Nanobody variants against a Sphingopyxis DUF1579 protein

How does a binder hold a surface where aromatic rings lie beside acidic side chains? Rings favor being covered, while carboxylates give up their water reluctantly unless a polar partner replaces it. This site on the DUF1579 domain-containing protein from Sphingopyxis presents both, across strands and loops.

The target sequence is: MPDPLDMTGLWTGRYWYPEPWEPATGFVATINDNAGSLSGTTTEASDLIDGDERADIRGIRVGTAVSFHKYYDGDGAYGHSVTYDGVLSRDGQQVEGHWAIDDYSGAFLMYRNLQSVQHEELEESAEIDVT

Our starting nanobody, of 122 residues, is: DVQLVESGGGLVQPGGSLRLSCAASGRTFSILVMGWFRQAPGKEREFIGAIRWGSGSAYYALSEKGRFTISRDNSKNTLYLQMNSLRPEDTAVYYCAAILSGRRPPIREYYWGQGTLVTVSS

The predicted pose of the binder on its target:
Amino acid sequence: MPDPLDMTGLWTGRYWYPEPWEPATGFVATINDNAGSLSGTTTEASDLIDGDERADIRGIRVGTAVSFHKYYDGDGAYGHSVTYDGVLSRDGQQVEGHWAIDDYSGAFLMYRNLQSVQHEELEESAEIDVT
Amino acid sequence: DVQLVESGGGLVQPGGSLRLSCAASGRTFSILVMGWFRQAPGKEREFIGAIRWGSGSAYYALSEKGRFTISRDNSKNTLYLQMNSLRPEDTAVYYCAAILSGRRPPIREYYWGQGTLVTVSS
Repeated sequence: MPDPLDMTGLWTGRYWYPEPWEPATGFVATINDNAGSLSGTTTEASDLIDGDERADIRGIRVGTAVSFHKYYDGDGAYGHSVTYDGVLSRDGQQVEGHWAIDDYSGAFLMYRNLQSVQHEELEESAEIDVT
Repeated sequence: DVQLVESGGGLVQPGGSLRLSCAASGRTFSILVMGWFRQAPGKEREFIGAIRWGSGSAYYALSEKGRFTISRDNSKNTLYLQMNSLRPEDTAVYYCAAILSGRRPPIREYYWGQGTLVTVSS
């Protein structure tokens, strides 16, 4: 089998804001990992428009250490980038860490193909904001 | 920029009810979340609850026990806080707050009203 730490594939994620009353934002990432050279895209629900917001990612993985930039751009315009730094779990199914832009930062979590109750509870927790 | 103006505060007896309003004006199409906070004298500002502006889904601080209900009217850009079974310890200045999408996700802009006083006393 290929390297179990190879991050190539589809990932489900969430990132949190520094203000505790702001709800988390969910995203989906499609990642290509070529011997630790990371590339891919993310999609998240747009805060302002009816539709999704897309970003590109580029970065590096060295062992379990993961570092990438996420570029939010419009068509043909230079956007801004957000730095993500995290740790890939030894089973290769979870990345946990922090994002940062300027002085603004928060936590993130990404996972794939997890069949545990804990991961289902995390997704259900992100949907608790009702009534 | 967004401007937030609270109203509906006043003096009420224990066990009574009040409904607070917060009217938003300005860049209201950028509003992501609106919420209520309160600050009693000598205490830190306390989160009560908030509502996702687009969906209308409300959420509350874990310490709230269902005496307070948050709602909104998108057509009037107005946030509401219905407070029931009021107690003297609910005496505080109540603040409306808004979270707007900034120009550079994930950056956010936070706005506050000037507050409305609620006094619960017999």

All structures and outcomes here are predictions from a structural model, plausible but untested by experiment.

At the start, the binder's framework residues Phe37 and Phe47 join CDR2 and CDR3 around the target's Trp21, while CDR3 also reaches the target's Tyr15, Tyr17, Glu22 and Trp99. We compare each design with the best so far, called the template.

1. With isoleucine in place of Ala58 and tryptophan in place of Arg104, is the design better, worse or tied? Tied, by prediction, so the template stays. Position 58 in CDR2 makes no steady contact either way. In CDR3, the tryptophan keeps the target's His80 and trades a salt bridge with Asp102 for packing against Tyr72 and Asp75, while binder Ser101 leaves target Leu48. Gains and losses may cancel.

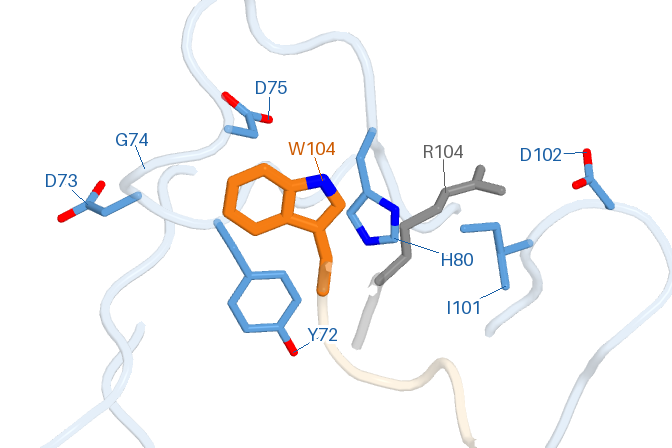
Tryptophan (orange) in place of Arg104 (gray), with target residues including Tyr72, Asp75, His80 and Asp102 in blue. Here and below, any dashes link polar atoms that lie close in one sampled model; the text counts only contacts that most of the models share.

2. Does alanine in place of Pro106 strengthen the binder's hold? No, predicted binding weakens. This CDR3 proline nestles among the target's Tyr15, Tyr17, Trp99 and Ile101, and the alanine variant cannot be placed reliably. The ring probably both fills this hydrophobic patch and stiffens the loop.

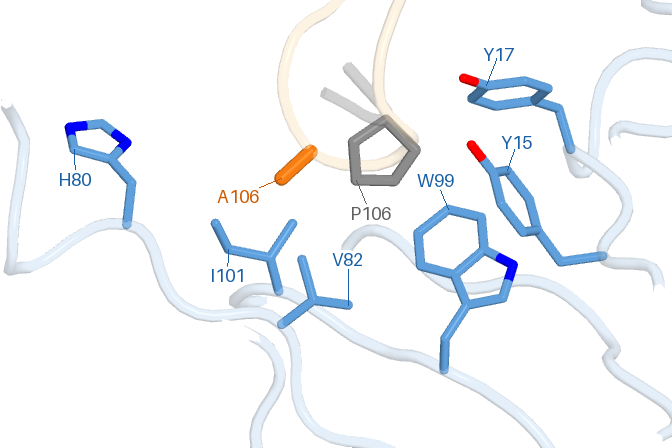
Alanine in place of Pro106, with the target's Tyr15, Tyr17, Trp99 and Ile101.

3. Relative to the template, is a design with tryptophan in place of Phe29 and glutamine in place of Ala58 tighter or looser? Looser, the model predicts. Phe29 in CDR1 only grazes the target's Leu48, Ala58 has no steady partner, and the variant's placement is uncertain. The contacts do not explain this loss.

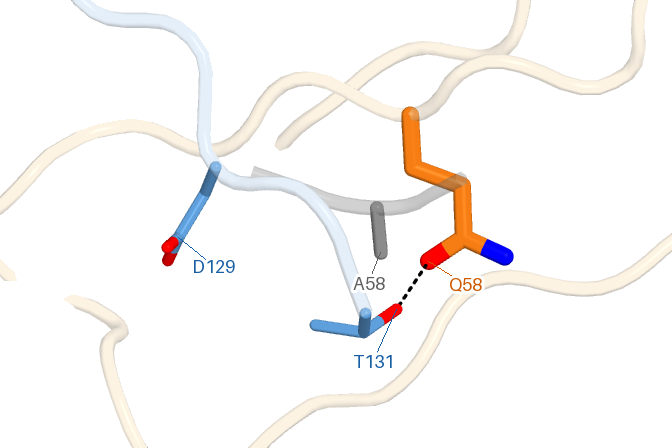
Glutamine in place of Ala58, with the target's Asp129 and Thr131.

4. Would you say phenylalanine in place of Arg108 weakens or strengthens the grip? It weakens the predicted grip. Arg108 in CDR3 lies against the target's Tyr17 and Glu22, hydrogen bonding to the first and forming a salt bridge with the second. The variant has no dependable pose, but a phenyl ring can supply neither polar bond.

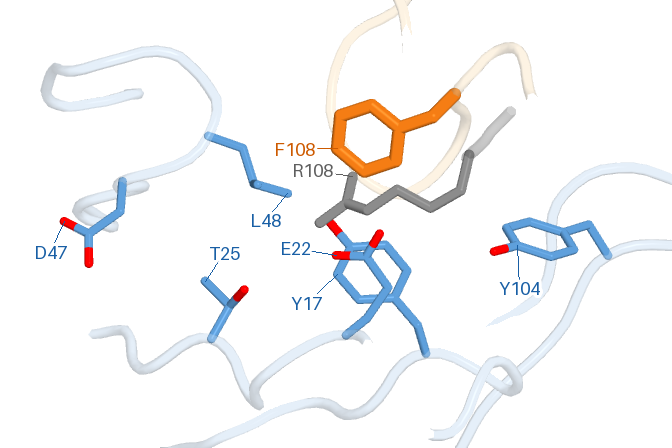
Phenylalanine in place of Arg108, with the target's Tyr17 and Glu22.

5. How would you rate tryptophan in place of both Ser101 and Arg108: better, worse or tied? Worse, as computed. Ser101 in CDR3 touches the target's Leu48, and where the two indoles would sit is unresolved. Losing the arginine's polar bonds could be enough, though we cannot separate the two mutations.

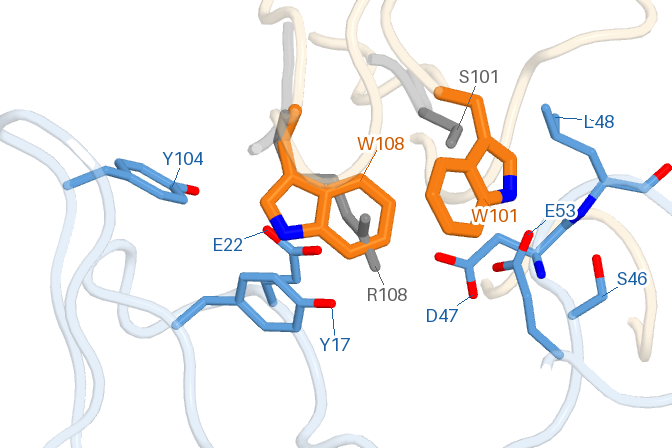
Tryptophan in place of Ser101 and Arg108, laid onto the template's pose, with the target's Tyr17, Glu22 and Leu48.

6. Does alanine in place of Arg108 make the hold stronger? No, binding is expected to weaken, and no trustworthy arrangement emerges. Small and aromatic replacements both fall short, which suggests that the trouble lies in losing the guanidinium group that engages the target's Tyr17 and Glu22.

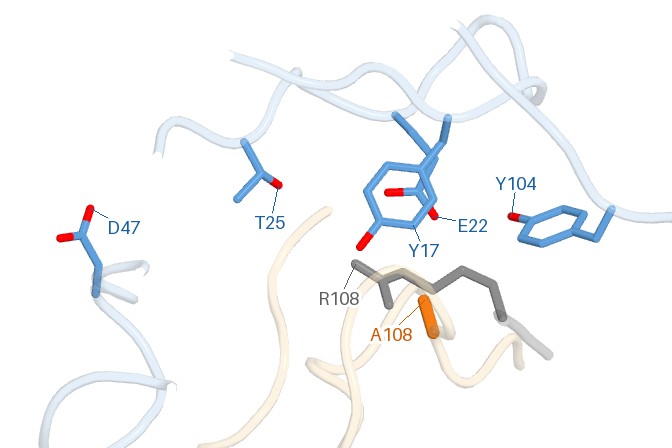
Alanine in place of Arg108, with the target's Tyr17 and Glu22.

7. Is the binder tighter or looser with lysine in place of Arg52 and serine in place of Ile99? Tighter, by prediction, and this becomes the template. Lysine in CDR2 rests on the target's Pro23 as arginine does. In CDR3, isoleucine merely packs against the target's Trp21 and Glu22, whereas serine keeps Trp21 and hydrogen bonds to Glu22. A hydroxyl plausibly suits that carboxylate better, although neither mutation is tested alone.

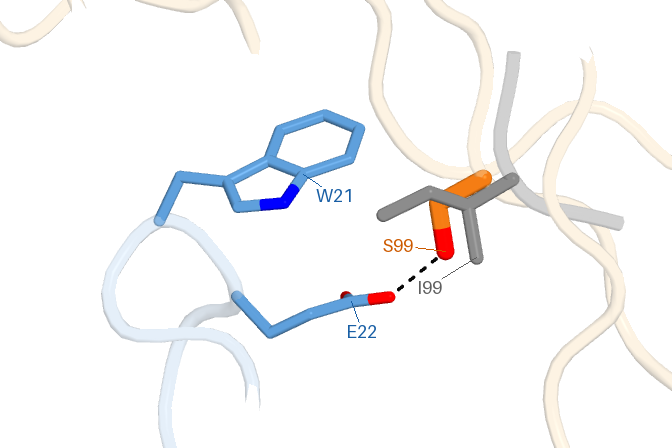
Serine in place of Ile99, with the target's Trp21 and Glu22.

8. What do you expect from phenylalanine in place of Gly54 and leucine in place of Ile107, a weaker or a stronger grip? The computed grip is stronger, and both mutations carry forward. Phe54 in CDR2 reaches the target's Ile49, where glycine has no steady contact. Leu107 in CDR3 meets the target's Ile101 and Tyr104, just as isoleucine does. Added hydrophobic contact, a better fit, or both may be responsible.

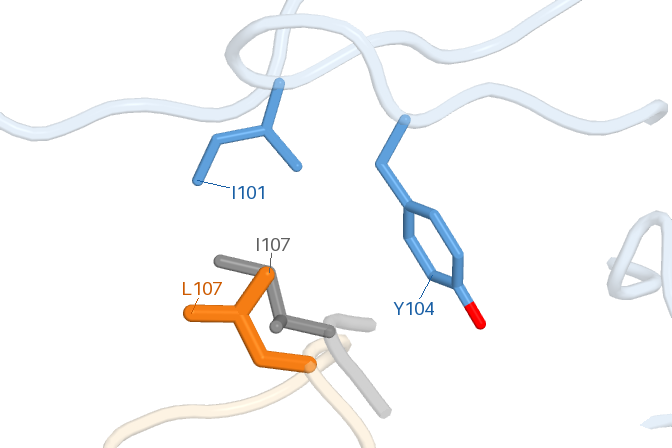
Leucine in place of Ile107, with the target's Ile101 and Tyr104.

9. Is glutamate in place of Ser99 better, worse or a tie? Far worse, in the prediction, which cannot settle on a bound arrangement. Serine sits against the target's Trp21 and donates a hydrogen bond to Glu22. Glutamate would bring a longer, negative side chain beside that acid, probably turning attraction into repulsion.

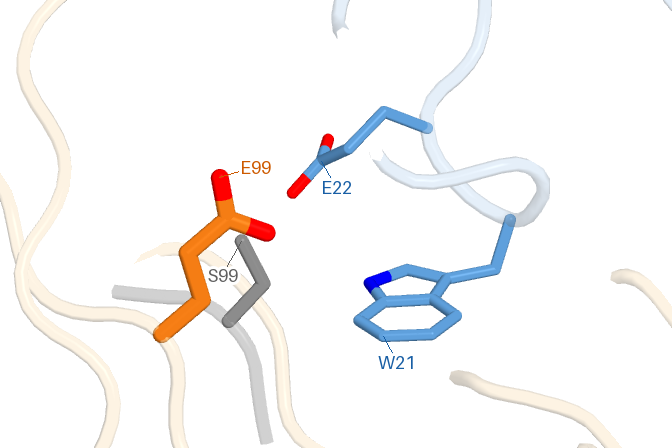
Glutamate in place of Ser99, with the target's Trp21 and Glu22.

10. Does proline in place of Ser101 strengthen the hold? Yes, predicted binding strengthens, and the proline joins the template. Neither the current template's serine nor the new proline touches the target steadily, so contacts offer no explanation. Proline restricts the backbone and may hold CDR3 nearer its bound shape.

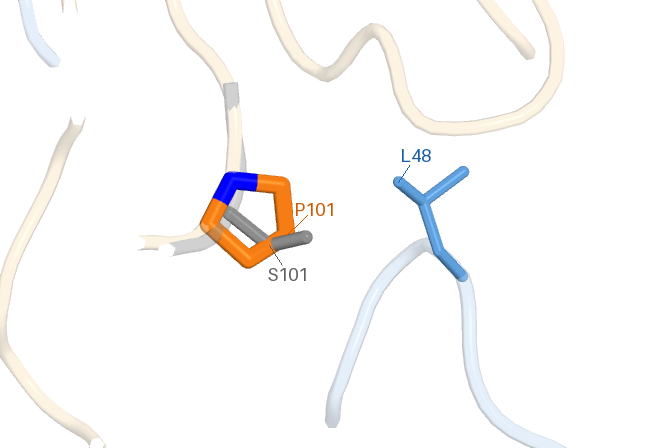
Proline in place of Ser101, with the target's Leu48.

11. Compared with this template, does arginine in place of Val33 give a tighter or a looser binder? A far looser one, as modelled. Val33 in CDR1 packs against the target's Trp21 and Pro23. Arginine keeps Pro23 and forms salt bridges with the target's Glu22 and Asp47, but leaves Trp21, and binder Lys52 comes off Pro23. The new charge pairs apparently cannot repay the disturbed packing.

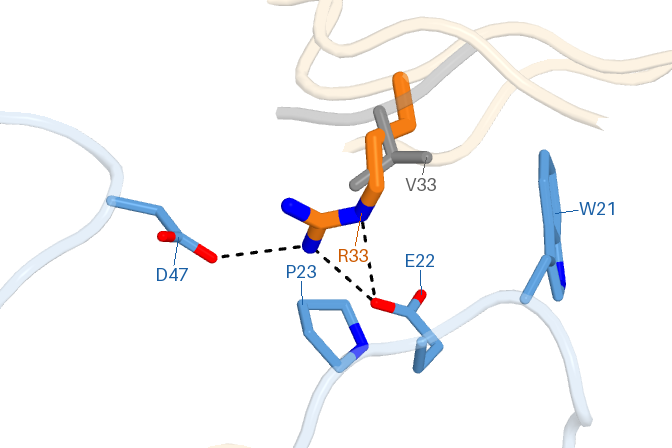
Arginine in place of Val33, with the target's Trp21, Glu22, Pro23 and Asp47.

12. Can you tell whether tryptophan in place of Ala98, with tyrosine in place of Arg103, weakens or strengthens the grip? The predicted grip weakens greatly. Both lie in CDR3, where Ala98 just brushes the target's Trp21 and Arg103 has no lasting contact. With no reliable structure for the variant, the cause stays open, though a bulky indole might distort the loop's base.

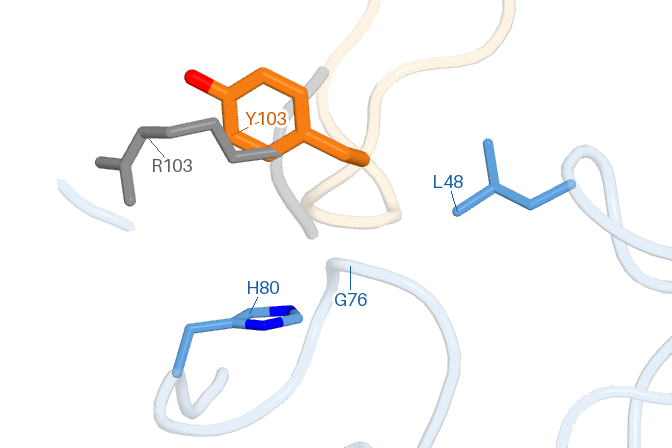
Tyrosine in place of Arg103, with the target's Leu48, Gly76 and His80.

13. Where does phenylalanine in place of both Tyr59 and Ala97 rank: better, worse or level? Worse, by computation. Both positions still touch the target's Trp21, and Phe59 in CDR2 adds Pro20, but tyrosine's hydrogen bond to the Trp21 backbone is gone. Binder Val33 loses target Pro23, binder Ser99 loses Trp21, and binder Tyr110 shifts a hydrogen bond from target Glu19 to Trp21. The missing hydroxyl or crowding at CDR3 position 97 could each contribute.

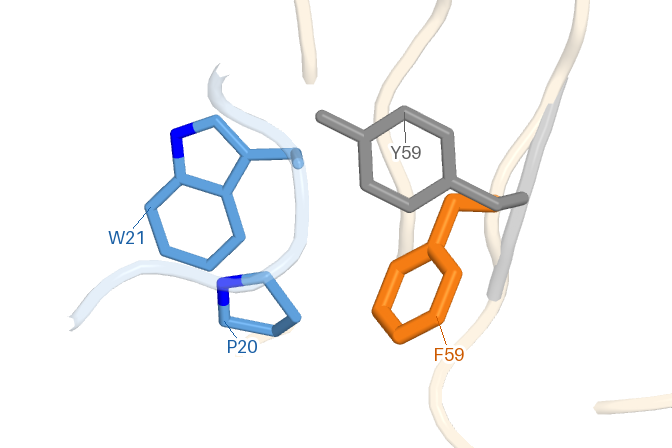
Phenylalanine in place of Tyr59, the template laid onto the new pose, with the target's Pro20 and Trp21.

14. Do glycine in place of Ser30 and arginine in place of Val33 strengthen binding? No, it is predicted to become far weaker. Position 30 in CDR1 has no steady contact either way. Here Arg33 keeps the target's Trp21 and Pro23 without salt bridges, while binder Ala50 gains Trp21 and binder Arg108 pairs with target Asp47. Lys52 again loses Pro23, suggesting that arginine crowds this corner in both designs.

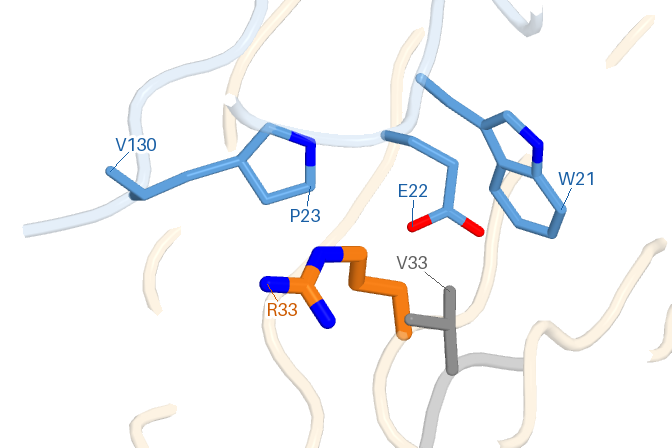
Arginine in place of Val33, with the target's Trp21, Glu22 and Pro23.

15. With leucine in place of Gly102 and proline in place of Arg103, is binding tighter or looser than the template's? Looser, the model expects. These CDR3 positions lack steady contacts, apart from the new proline skimming the target's Asp75. Binder Leu32 moves from target Leu48 to Asp47, which also gains a salt bridge from Arg108. These shifts do not clearly explain the loss; perhaps the loop needs its backbone freedom here.

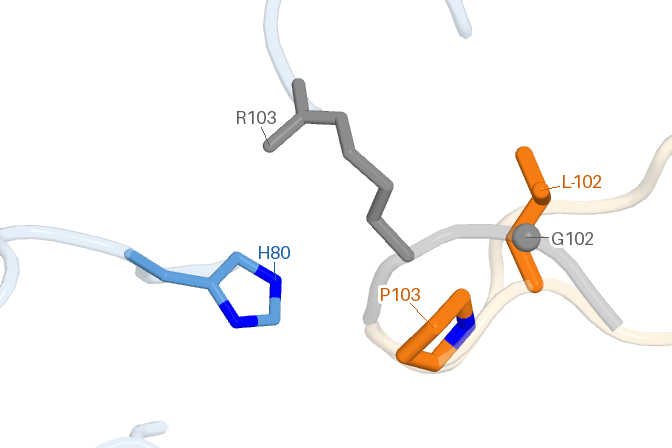
Leucine in place of Gly102 and proline in place of Arg103, with the target's His80.

16. Would isoleucine in place of Phe29 and lysine in place of Tyr59 weaken or strengthen the grip? They weaken the computed grip. Position 29 has no steady partner before or after. Lysine hydrogen bonds to the backbone of the target's Pro20, giving up tyrosine's packing and bond with Trp21. Elsewhere the binder gains contacts with the target's Trp21 and Asp47 but loses others with Leu48 and Ile101. Both designs lacking Tyr59 fall behind, hinting at its value, though neither isolates it.

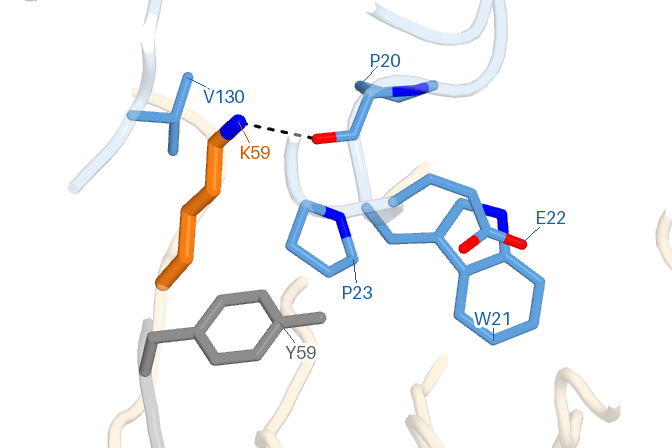
Lysine in place of Tyr59, with the target's Pro20, Trp21 and Pro23.

The best of the series is design 10, carrying Lys52, Phe54, Ser99, Pro101 and Leu107. It ranks far above the start in predicted binding, and its interface is modelled with moderate confidence.

Its sequence is: DVQLVESGGGLVQPGGSLRLSCAASGRTFSILVMGWFRQAPGKEREFIGAIKWFSGSAYYALSEKGRFTISRDNSKNTLYLQMNSLRPEDTAVYYCAASLPGRRPPLREYYWGQGTLVTVSS

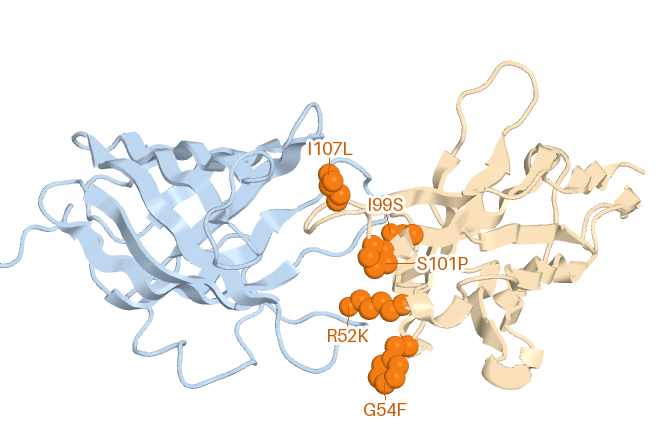
The whole final complex, with the target pale blue, the binder pale orange and side chains that differ from the start as orange spheres.

What, then, does this target want? The predictions favor enclosing its Trp21 with the binder's aromatic Phe37, Phe47 and Tyr59 and compact Val33 and Ala97, with Tyr59 also bonding to the target's backbone. They favor polar partners for its Glu22, supplied by Ser99, Arg108 and Tyr110. Its hydrophobic patch around Tyr15, Trp99 and Ile101 suits the binder's Pro106 and Leu107, and proline at 101 helps without steady contact. Lys52, Phe54, Ser99 and Leu107 are supported only as paired mutations, and Phe54's contact does not persist in the final model.

The predictions disfavor an acid at binder position 99, arginine at 33, and removing the Pro106 ring or the Arg108 guanidinium. Less certainly, they disfavor replacing Tyr59 or adding bulk at 97 and 98. Above all, they favor preserving the close fit around the target's Trp21 and Pro23 over adding salt bridges at its expense.